# Designing a minibinder for a Psittacicella gerlachiana surface protein

The target is a surface protein from Psittacicella gerlachiana, possibly a single domain of it.

Target sequence: MVATFAFTTFNGNLSRWDVSKVTNMSYMFFYAQKFNGYIKKWNVANVTNMEGMFKYALSFNVDIGKWDVSNVTNMKHMFAFAQSFNRNLNKWNVSQVTNMQGTFFYACAFNGNVSTWDVSKVTNMSGMFKKVPTLEVI

Starting binder: MSYYEEIMANPEDKKLFNFTTKKLKDAKTPQELHIVQKKLSKSYNDDQKEILDYIIYLFLRKL

This is the structural model for those sequences.
């Protein structure tokens, strides 16, 4: 479902969408400036690519902390410029991720817990927390 | 120091910022911004793409 809601002004309830067979969610809410719809209960367990999924999603702040992201390998720019996103992600299993370039780049509200993350397979973290006020010390 | 201040303190980044802003000034919609972003990205390296992405964000705030 690459870029399915890119540039959308839609902000409705998507909780009943069956995404359980989706493997690629790259750019799904790219430029979705007003989107903050209910996707908390989505089954994302088969997803491998979340690159740019919420890039420029300026209003997005849904608690996706219980998503099964254990098969994701690419989180490049996933929350880049997600200006409102501030949820704990400490339960995410990110052990298969290889690309975290700019994952939270300019995500100015983000102060979520990621201290549990196993990033041992990550080969690119450049700009991951760049311009995140609470995390720029890294 | 803000990202804008970092960009302006580097002569090459400042030149890129001004050039990129000029290419985007007529875009009226997020879709038009993205069309220009795709064109410019073809010739920008990773550091230049970060500056481009920041400038896109600045324009989005004004729409």
């Amino acid at each position: 479902m690459v870029a399915t809601f890119a540039f959308t002004t839609f902000n409705g309830n998507l909780s009943r969408w069956d995404v359980s067979k989706v493997t690629n969610m790259s750019y799904m809410f790219f430029y979705a400036q007003k989107f903050n719809g209910y996707i908390k209960k989505w089954n994302v367990a088969n997803v491998t690519n979340m690159e740019g999924m919420f890039k420029y999603a300026l209003s997005f702040n849904v608690d996706i902390g219980k998503w099964d992201v254990s098969n994701v390998t690419n989180m490049k720019h996933m929350f880049a410029f997600a200006q409102s996103f501030n949820r704990n992600l400490n339960k995410w299993n990110v052990s298969q991720v290889t690309n975290m370039q700019g994952t939270f780049f300019y995500a100015c509200a983000f102060n979520g817990n990621v201290s549990t993350w196993d990033v041992s397979k990550v080969t690119n973290m450049s700009g991951m927390f760049k311009k995140v006020p609470t995390l720029e010390v890294i | 120091m803000s990202y804008y201040e970092e960009i302006m303190a580097n002569p090459e980044d400042k030149k890129l910022f001004n050039f990129t802003t000029k290419k985007l000034k007529d875009a009226k919609t997020p879709q038009e911004l993205h069309i220009v972003q795709k064109k410019l990205s073809k010739s920008y390296n990773d550091d230049q793409k970060e500056i481009l992405d920041y400038i896109i964000y600045l324009f989005l705030r004004k729409l």

All structures and binding outcomes here are computed predictions, not measurements.

## Helix 4 beside the target's tyrosines

What happens when the binder's isoleucine 56 changes to valine? Predicted affinity increases. Both side chains rest against the target's Tyr31 and Tyr56, so the contacts do not explain the gain, though the smaller valine may fit more comfortably. This mutant becomes the parent, the best design so far and the basis for further edits.

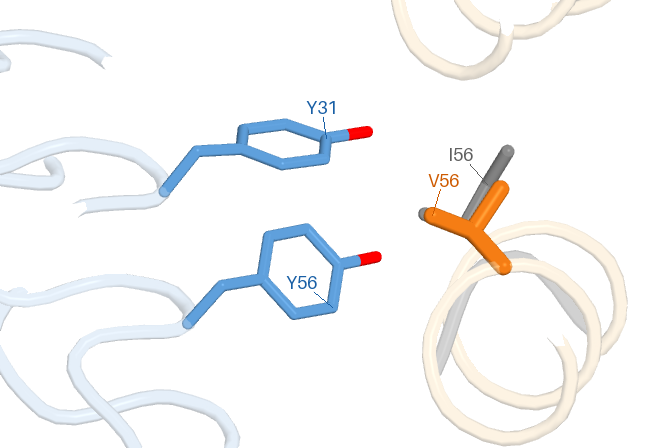
Isoleucine 56 to valine beside the target's Tyr31 and Tyr56, with the old side chain gray, the new one orange and target residues blue. In every panel, a dashed line is a polar contact in that particular model; the text counts only contacts that most of the models share.

What about changing leucine 60 to serine, one helical turn along? Predicted binding is weaker, and leucine stays. It lies against the target's Tyr31, Gln33 and Tyr56, whereas serine reaches only Tyr31. The binder's His34 and Gln37 also lose contact with Tyr31, suggesting that leucine's nonpolar bulk helps seat the neighboring helix.

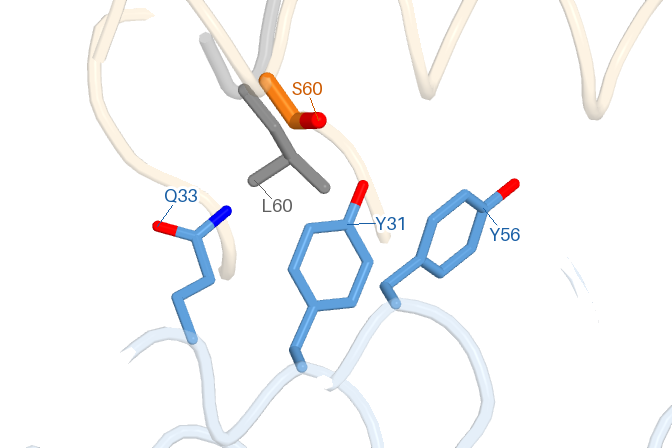
Leucine 60 to serine, with the target's Tyr31, Gln33 and Tyr56.

## Helices 1 and 3 and the middle of helix 4

How does a mutant combining tyrosine 3 to methionine with proline 30 to leucine fare? Predicted affinity falls sharply, and the parent stands. Methionine keeps the tyrosine's contacts with the target's Phe105 and Tyr106 but loses Lys131, which instead forms a backbone hydrogen bond with the binder's Met1. Leucine, like proline, touches the target's Phe7 and Tyr31. Losing the aromatic ring or proline's rigidity could each be costly.

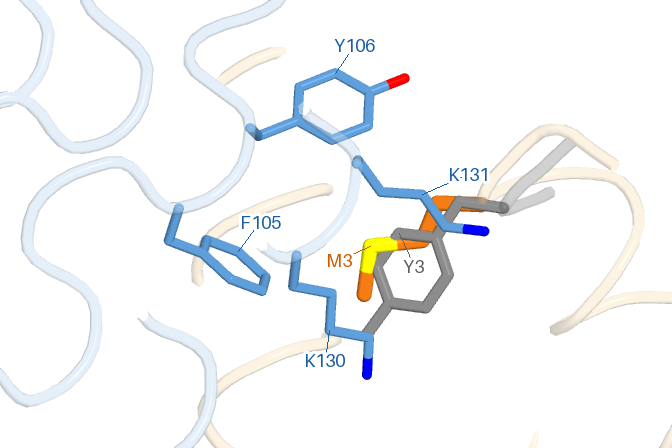
Tyrosine 3 to methionine, with the target's Phe105, Tyr106, Lys130 and Lys131.

What follows from changing aspartate 53 to valine? The calculation strongly disfavors it and finds no reliable bound arrangement. The parent's aspartate forms a salt bridge with the target's Lys55, makes a backbone hydrogen bond with Tyr56 and leans on Phe81. Valine cannot pair with a lysine's charge, which probably explains much of the loss. Asp53 stays.

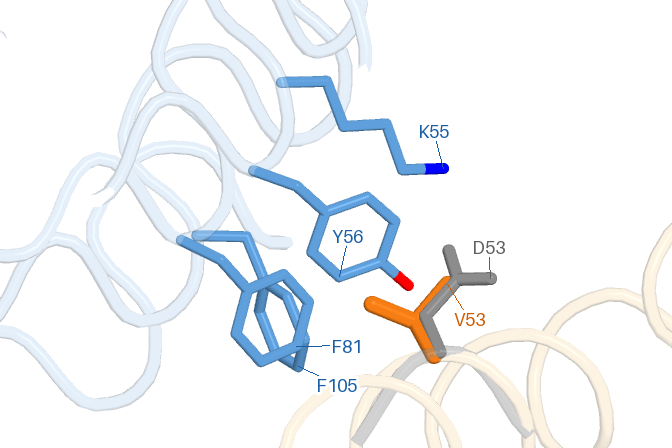
Aspartate 53 to valine, laid onto the parent's pose, with the target's Lys55, Tyr56, Phe81 and Phe105.

What if tyrosine 57 to serine is paired with leucine 60 to asparagine? Predicted binding is far weaker, with no trustworthy placement of the binder, and neither edit is kept. The binder's Tyr57 normally nestles among the target's Tyr56, Leu58, Phe81, Gln83 and Tyr106 and hydrogen bonds to Gln83. Shrinking it along with Leu60 probably strips away much of the helix's nonpolar contact surface.

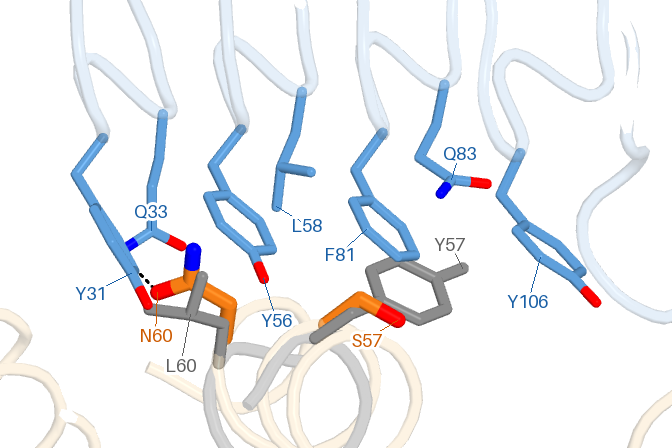
Tyrosine 57 to serine and leucine 60 to asparagine, with target residues including Tyr31, Tyr56, Phe81 and Tyr106.

How do valine 56 to glutamine and tyrosine 57 to glutamate act together? Predicted affinity drops steeply, the binder's position is again uncertain, and the parent remains. The original pair covers the target's Tyr31, Tyr56, Leu58, Phe81 and Tyr106. Burying an amide and a charge there would probably cost favorable contacts with water, although the effects of the edits cannot be separated.

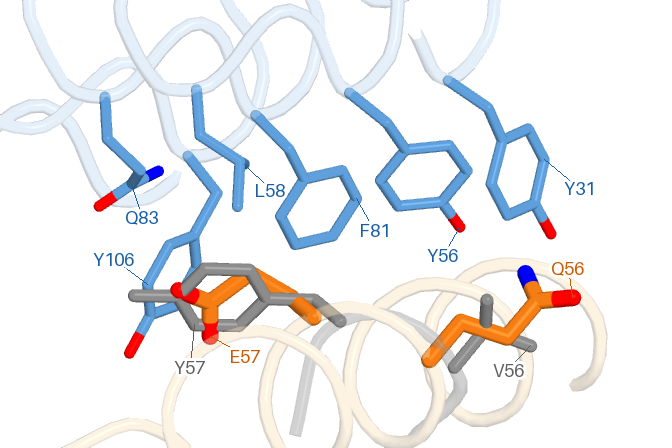
Valine 56 to glutamine and tyrosine 57 to glutamate, laid onto the parent's pose, with target residues including Tyr31, Tyr56, Phe81 and Tyr106.

## Helix 3 and the aromatic contacts

What does glutamine 37 to phenylalanine do? Predicted affinity decreases, so glutamine stays. Its amide hydrogen bonds to the target's Tyr31 and Tyr56, while phenylalanine finds no lasting partner. The binder's Tyr3 gains a contact with the target's Lys130, without making up the difference. These target tyrosines seem to need a polar partner here.

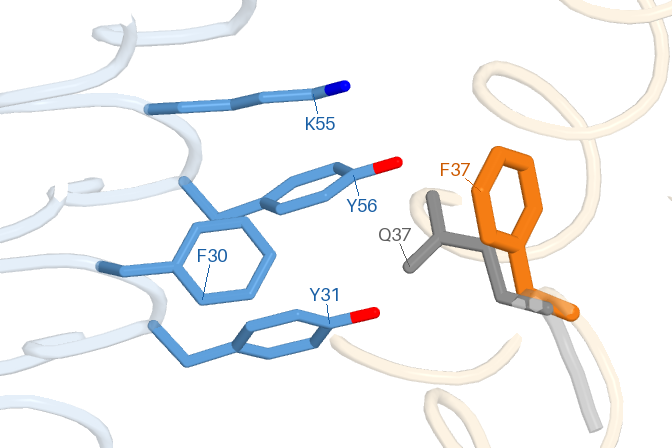
Glutamine 37 to phenylalanine, with the target's Phe30, Tyr31, Lys55 and Tyr56.

Where do glutamine 31 to isoleucine and leucine 33 to threonine lead? Predicted binding weakens, and both are discarded. Position 31 still rests on the target's Phe7, and position 33 still only grazes its Tyr31, so the contacts offer no explanation. Both new side chains branch close to the backbone, which may suit the helix less well.

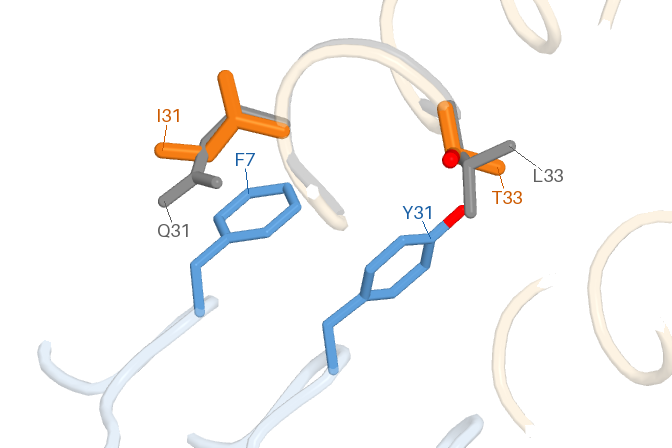
Glutamine 31 to isoleucine and leucine 33 to threonine, with the target's Phe7 and Tyr31.

Does changing tyrosine 54 to tryptophan make a difference? Predicted affinity is essentially unchanged, and the parent keeps tyrosine. Either ring sits against the target's Phe81 and Tyr106, and tryptophan adds a hydrogen bond to Tyr106. The site apparently has room for the larger ring, but an extra hydrogen bond need not bring a net gain.

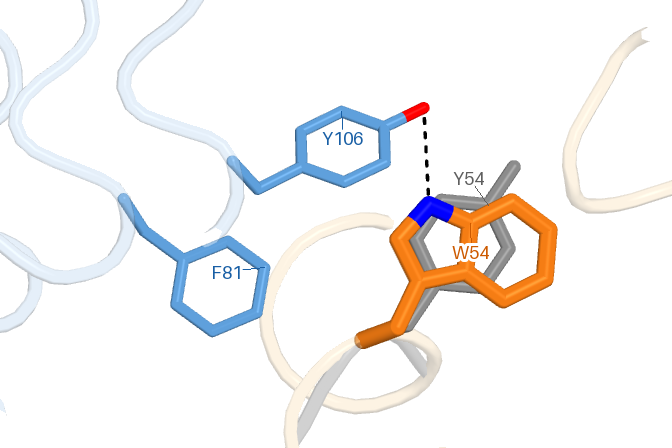
Tyrosine 54 to tryptophan, with the target's Phe81 and Tyr106.

What comes of tyrosine 3 to tryptophan together with histidine 34 to tyrosine? Predicted affinity rises, and this mutant becomes the parent. The partners stay the same: the target's Phe105, Tyr106 and Lys131 for position 3, and its Phe7, Phe30 and Tyr31 for position 34. Larger rings may cover these aromatic patches more fully, but the gain belongs to the pair.

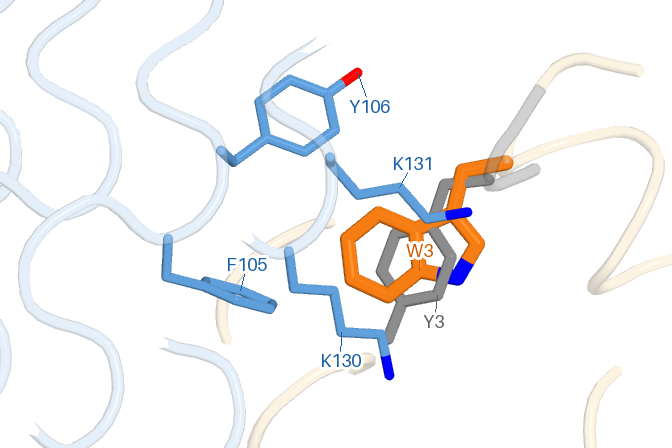
Tyrosine 3 to tryptophan, with the target's Phe105, Tyr106, Lys130 and Lys131.

## Across the rim and center

What is the effect of alanine 27 to serine with arginine 61 to lysine? Predicted binding is about the same, and neither is adopted. Position 27 lies in a loop and has no persistent target contact with either residue. Arginine brushes the target's Leu58, whereas lysine brushes Gln83. The binder's Leu60 loses a contact with Leu58, at no evident cost.

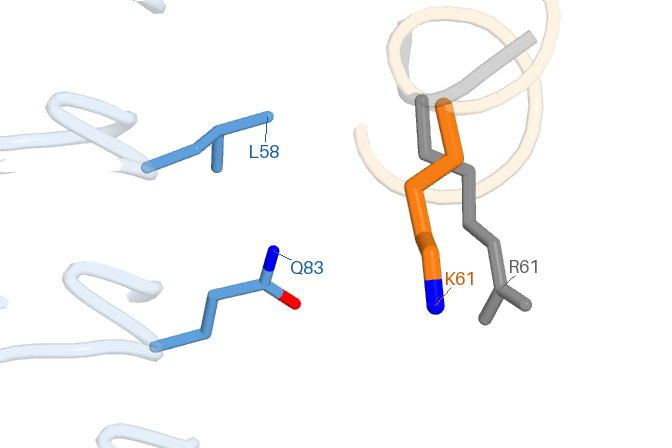
Arginine 61 to lysine, with the target's Leu58 and Gln83.

How does the binder respond to glutamine 37 to tryptophan plus tyrosine 57 to tryptophan? Predicted affinity decreases greatly, so the parent stays. Like phenylalanine before it, Trp37 gives up the hydrogen bonds to the target's Tyr31 and Tyr56. Trp57 still meets the target's Tyr56, Phe81 and Tyr106 and hydrogen bonds to Gln83, but no longer fits snugly against Leu58 or Gln83. Both edits may contribute.

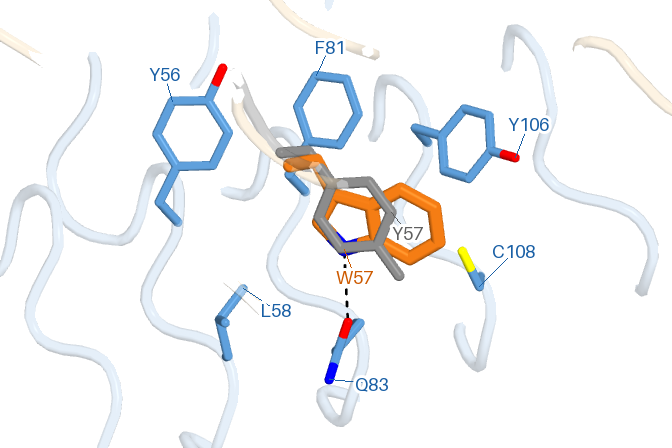
Tyrosine 57 to tryptophan, with the target's Tyr56, Leu58, Phe81, Gln83, Tyr106 and Cys108.

What about glutamate 6 to valine alongside aspartate 53 to asparagine? This mutant is heavily disfavored by the calculation, yields no dependable complex and is set aside. The parent's Glu6 pairs with the target's Lys131, and its Asp53 with Lys55. Asparagine keeps aspartate's shape without its charge, so the result fits a need for salt bridges, though it does not show which matters more.

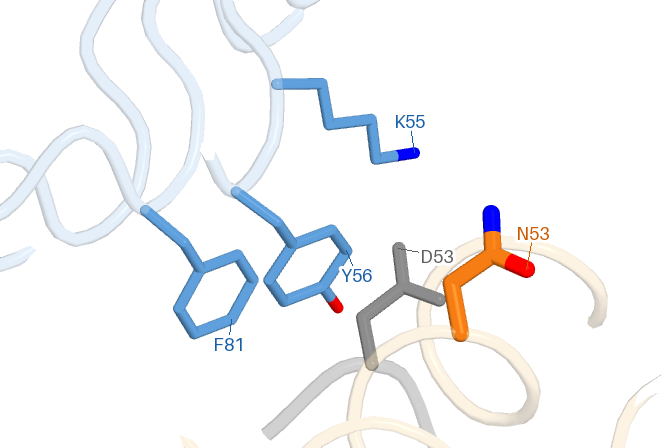
Aspartate 53 to asparagine, with the target's Lys55, Tyr56 and Phe81.

How do proline 30 to phenylalanine and tyrosine 34 to glutamine turn out? Predicted binding is much weaker, and both edits are dropped. Position 30 keeps the target's Phe7 but trades Tyr31 for Gln33. Position 34 loses the target's Phe30, and the binder's Leu60 slips off Leu58. Compact proline and a ring at 34 probably match this aromatic patch better.

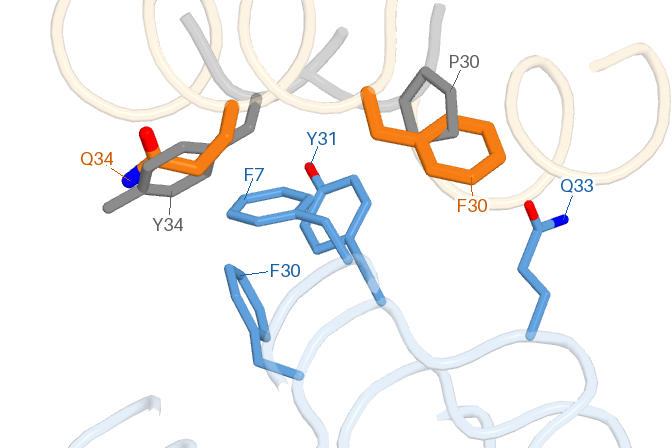
Proline 30 to phenylalanine and tyrosine 34 to glutamine, with the target's Phe7, Phe30, Tyr31 and Gln33.

## Helix 2 and the length of helix 4

What results from lysine 23 to glutamate with aspartate 46 to glutamate? Predicted binding is stronger, making this mutant the parent. Asp46 has no stable target contact, but the longer glutamate reaches the target's Gln101 and hydrogen bonds to it. Position 23 stays clear of the target in both forms. The new bond is a plausible cause, though a more negative binder may also suit the site's lysines.

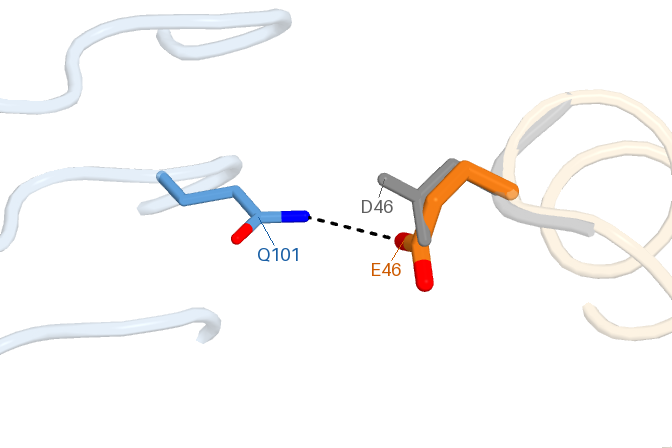
Aspartate 46 to glutamate, with the target's Gln101.

What do alanine 27 to serine and arginine 61 to lysine do in this parent? Predicted affinity again holds level, and they are left out. Position 27 remains away from the target, while lysine skims both the target's Leu58 and Gln83, where arginine skims only Leu58. Such glancing contacts appear to count for little.

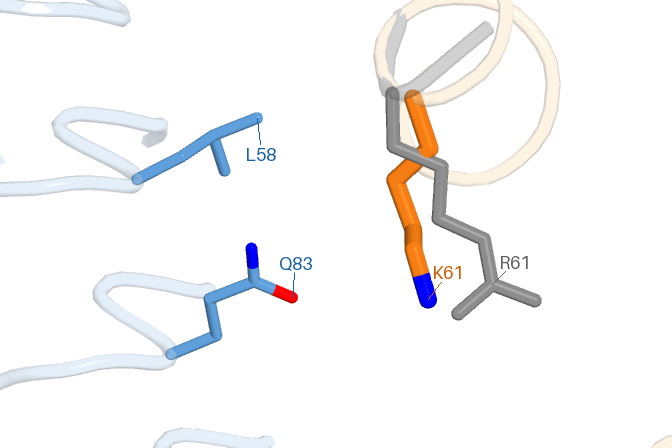
Arginine 61 to lysine, with the target's Leu58 and Gln83.

What happens with glutamate 50 to methionine and tyrosine 57 to valine? Predicted affinity falls a long way, no credible binding arrangement emerges, and the parent is retained. Glu50 lies against the target's Phe105 and Lys130 and forms a salt bridge with that lysine, which methionine cannot do. Valine is nonpolar, but probably too short to span the target's Leu58, Phe81 and Tyr106, and its side chain cannot hydrogen bond to Gln83.

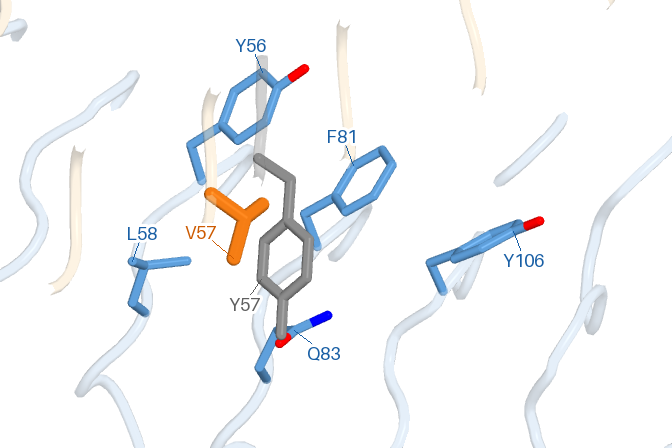
Tyrosine 57 to valine, with the target's Tyr56, Leu58, Phe81, Gln83 and Tyr106.

Does phenylalanine 17 to tyrosine alter anything? Predicted binding hardly moves, so phenylalanine stays. Neither ring at this helix 2 position makes lasting contact with the target, and the added hydroxyl seems to be tolerated.

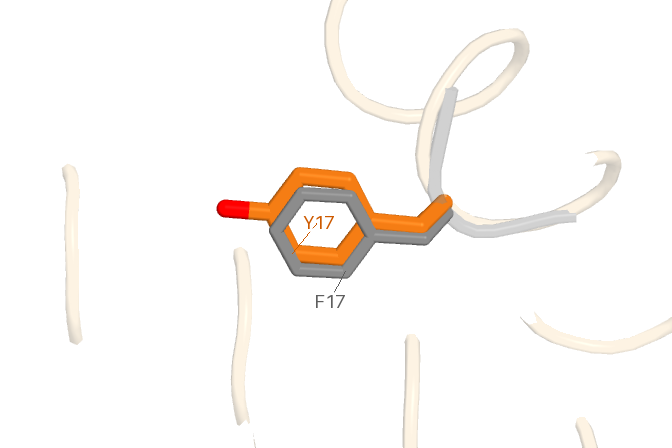
Phenylalanine 17 to tyrosine, with no target residue close enough to draw.

And isoleucine 35 to lysine together with arginine 61 to lysine? Predicted affinity stays much the same, and the parent is unchanged. Position 35 does not engage the target before or after, and Lys61 again just grazes the target's Leu58 and Gln83. The added charge at 35 apparently has no partner to act on.

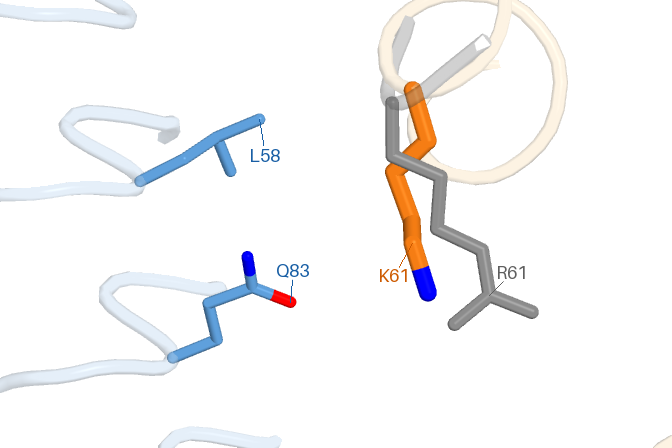
Arginine 61 to lysine, with the target's Leu58 and Gln83.

## What this target wants from a binder

The best design carries tyrosine 3 to tryptophan, lysine 23 to glutamate, histidine 34 to tyrosine, aspartate 46 to glutamate and isoleucine 56 to valine. Its predicted binding is far stronger than that of the starting binder, and its interface is modelled with confidence.

Final binder: MSWYEEIMANPEDKKLFNFTTKELKDAKTPQELYIVQKKLSKSYNEDQKEILDYIVYLFLRKL

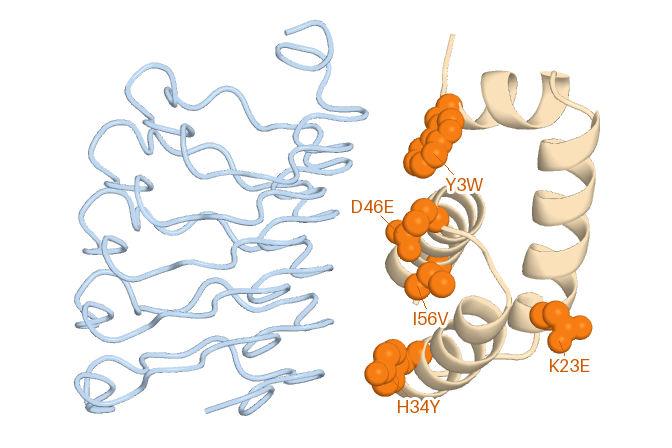
The whole final complex, with the target pale blue, the binder pale orange and the side chains that differ from the start as orange spheres.

The predictions favor rings and nonpolar side chains against the target's aromatic loops. On helix 4, that means tyrosine at 57, tyrosine or tryptophan at 54, a small valine at 56 and leucine at 60. On the other helices, they favor Trp3 beside the target's Phe105 and Tyr106, and Pro30 and Tyr34 beside its Phe7 and Tyr31.

They also favor well-placed polar partners. The binder's Asp53 pairs with the target's Lys55, Glu50 with Lys130 and Glu6 with Lys131, and only Asp53 is tested alone. The binder's Gln37 hydrogen bonds to the target's Tyr31 and Tyr56, and Glu46 reaches its Gln101.

The calculations argue against removing those negative charges, putting a ring at 37, or using a small polar residue at 60. Every mutant replacing Tyr57 or Pro30 fares much worse, though each also carries another edit. The substitutions tried at 17, 27, 35 and 61 make little predicted difference.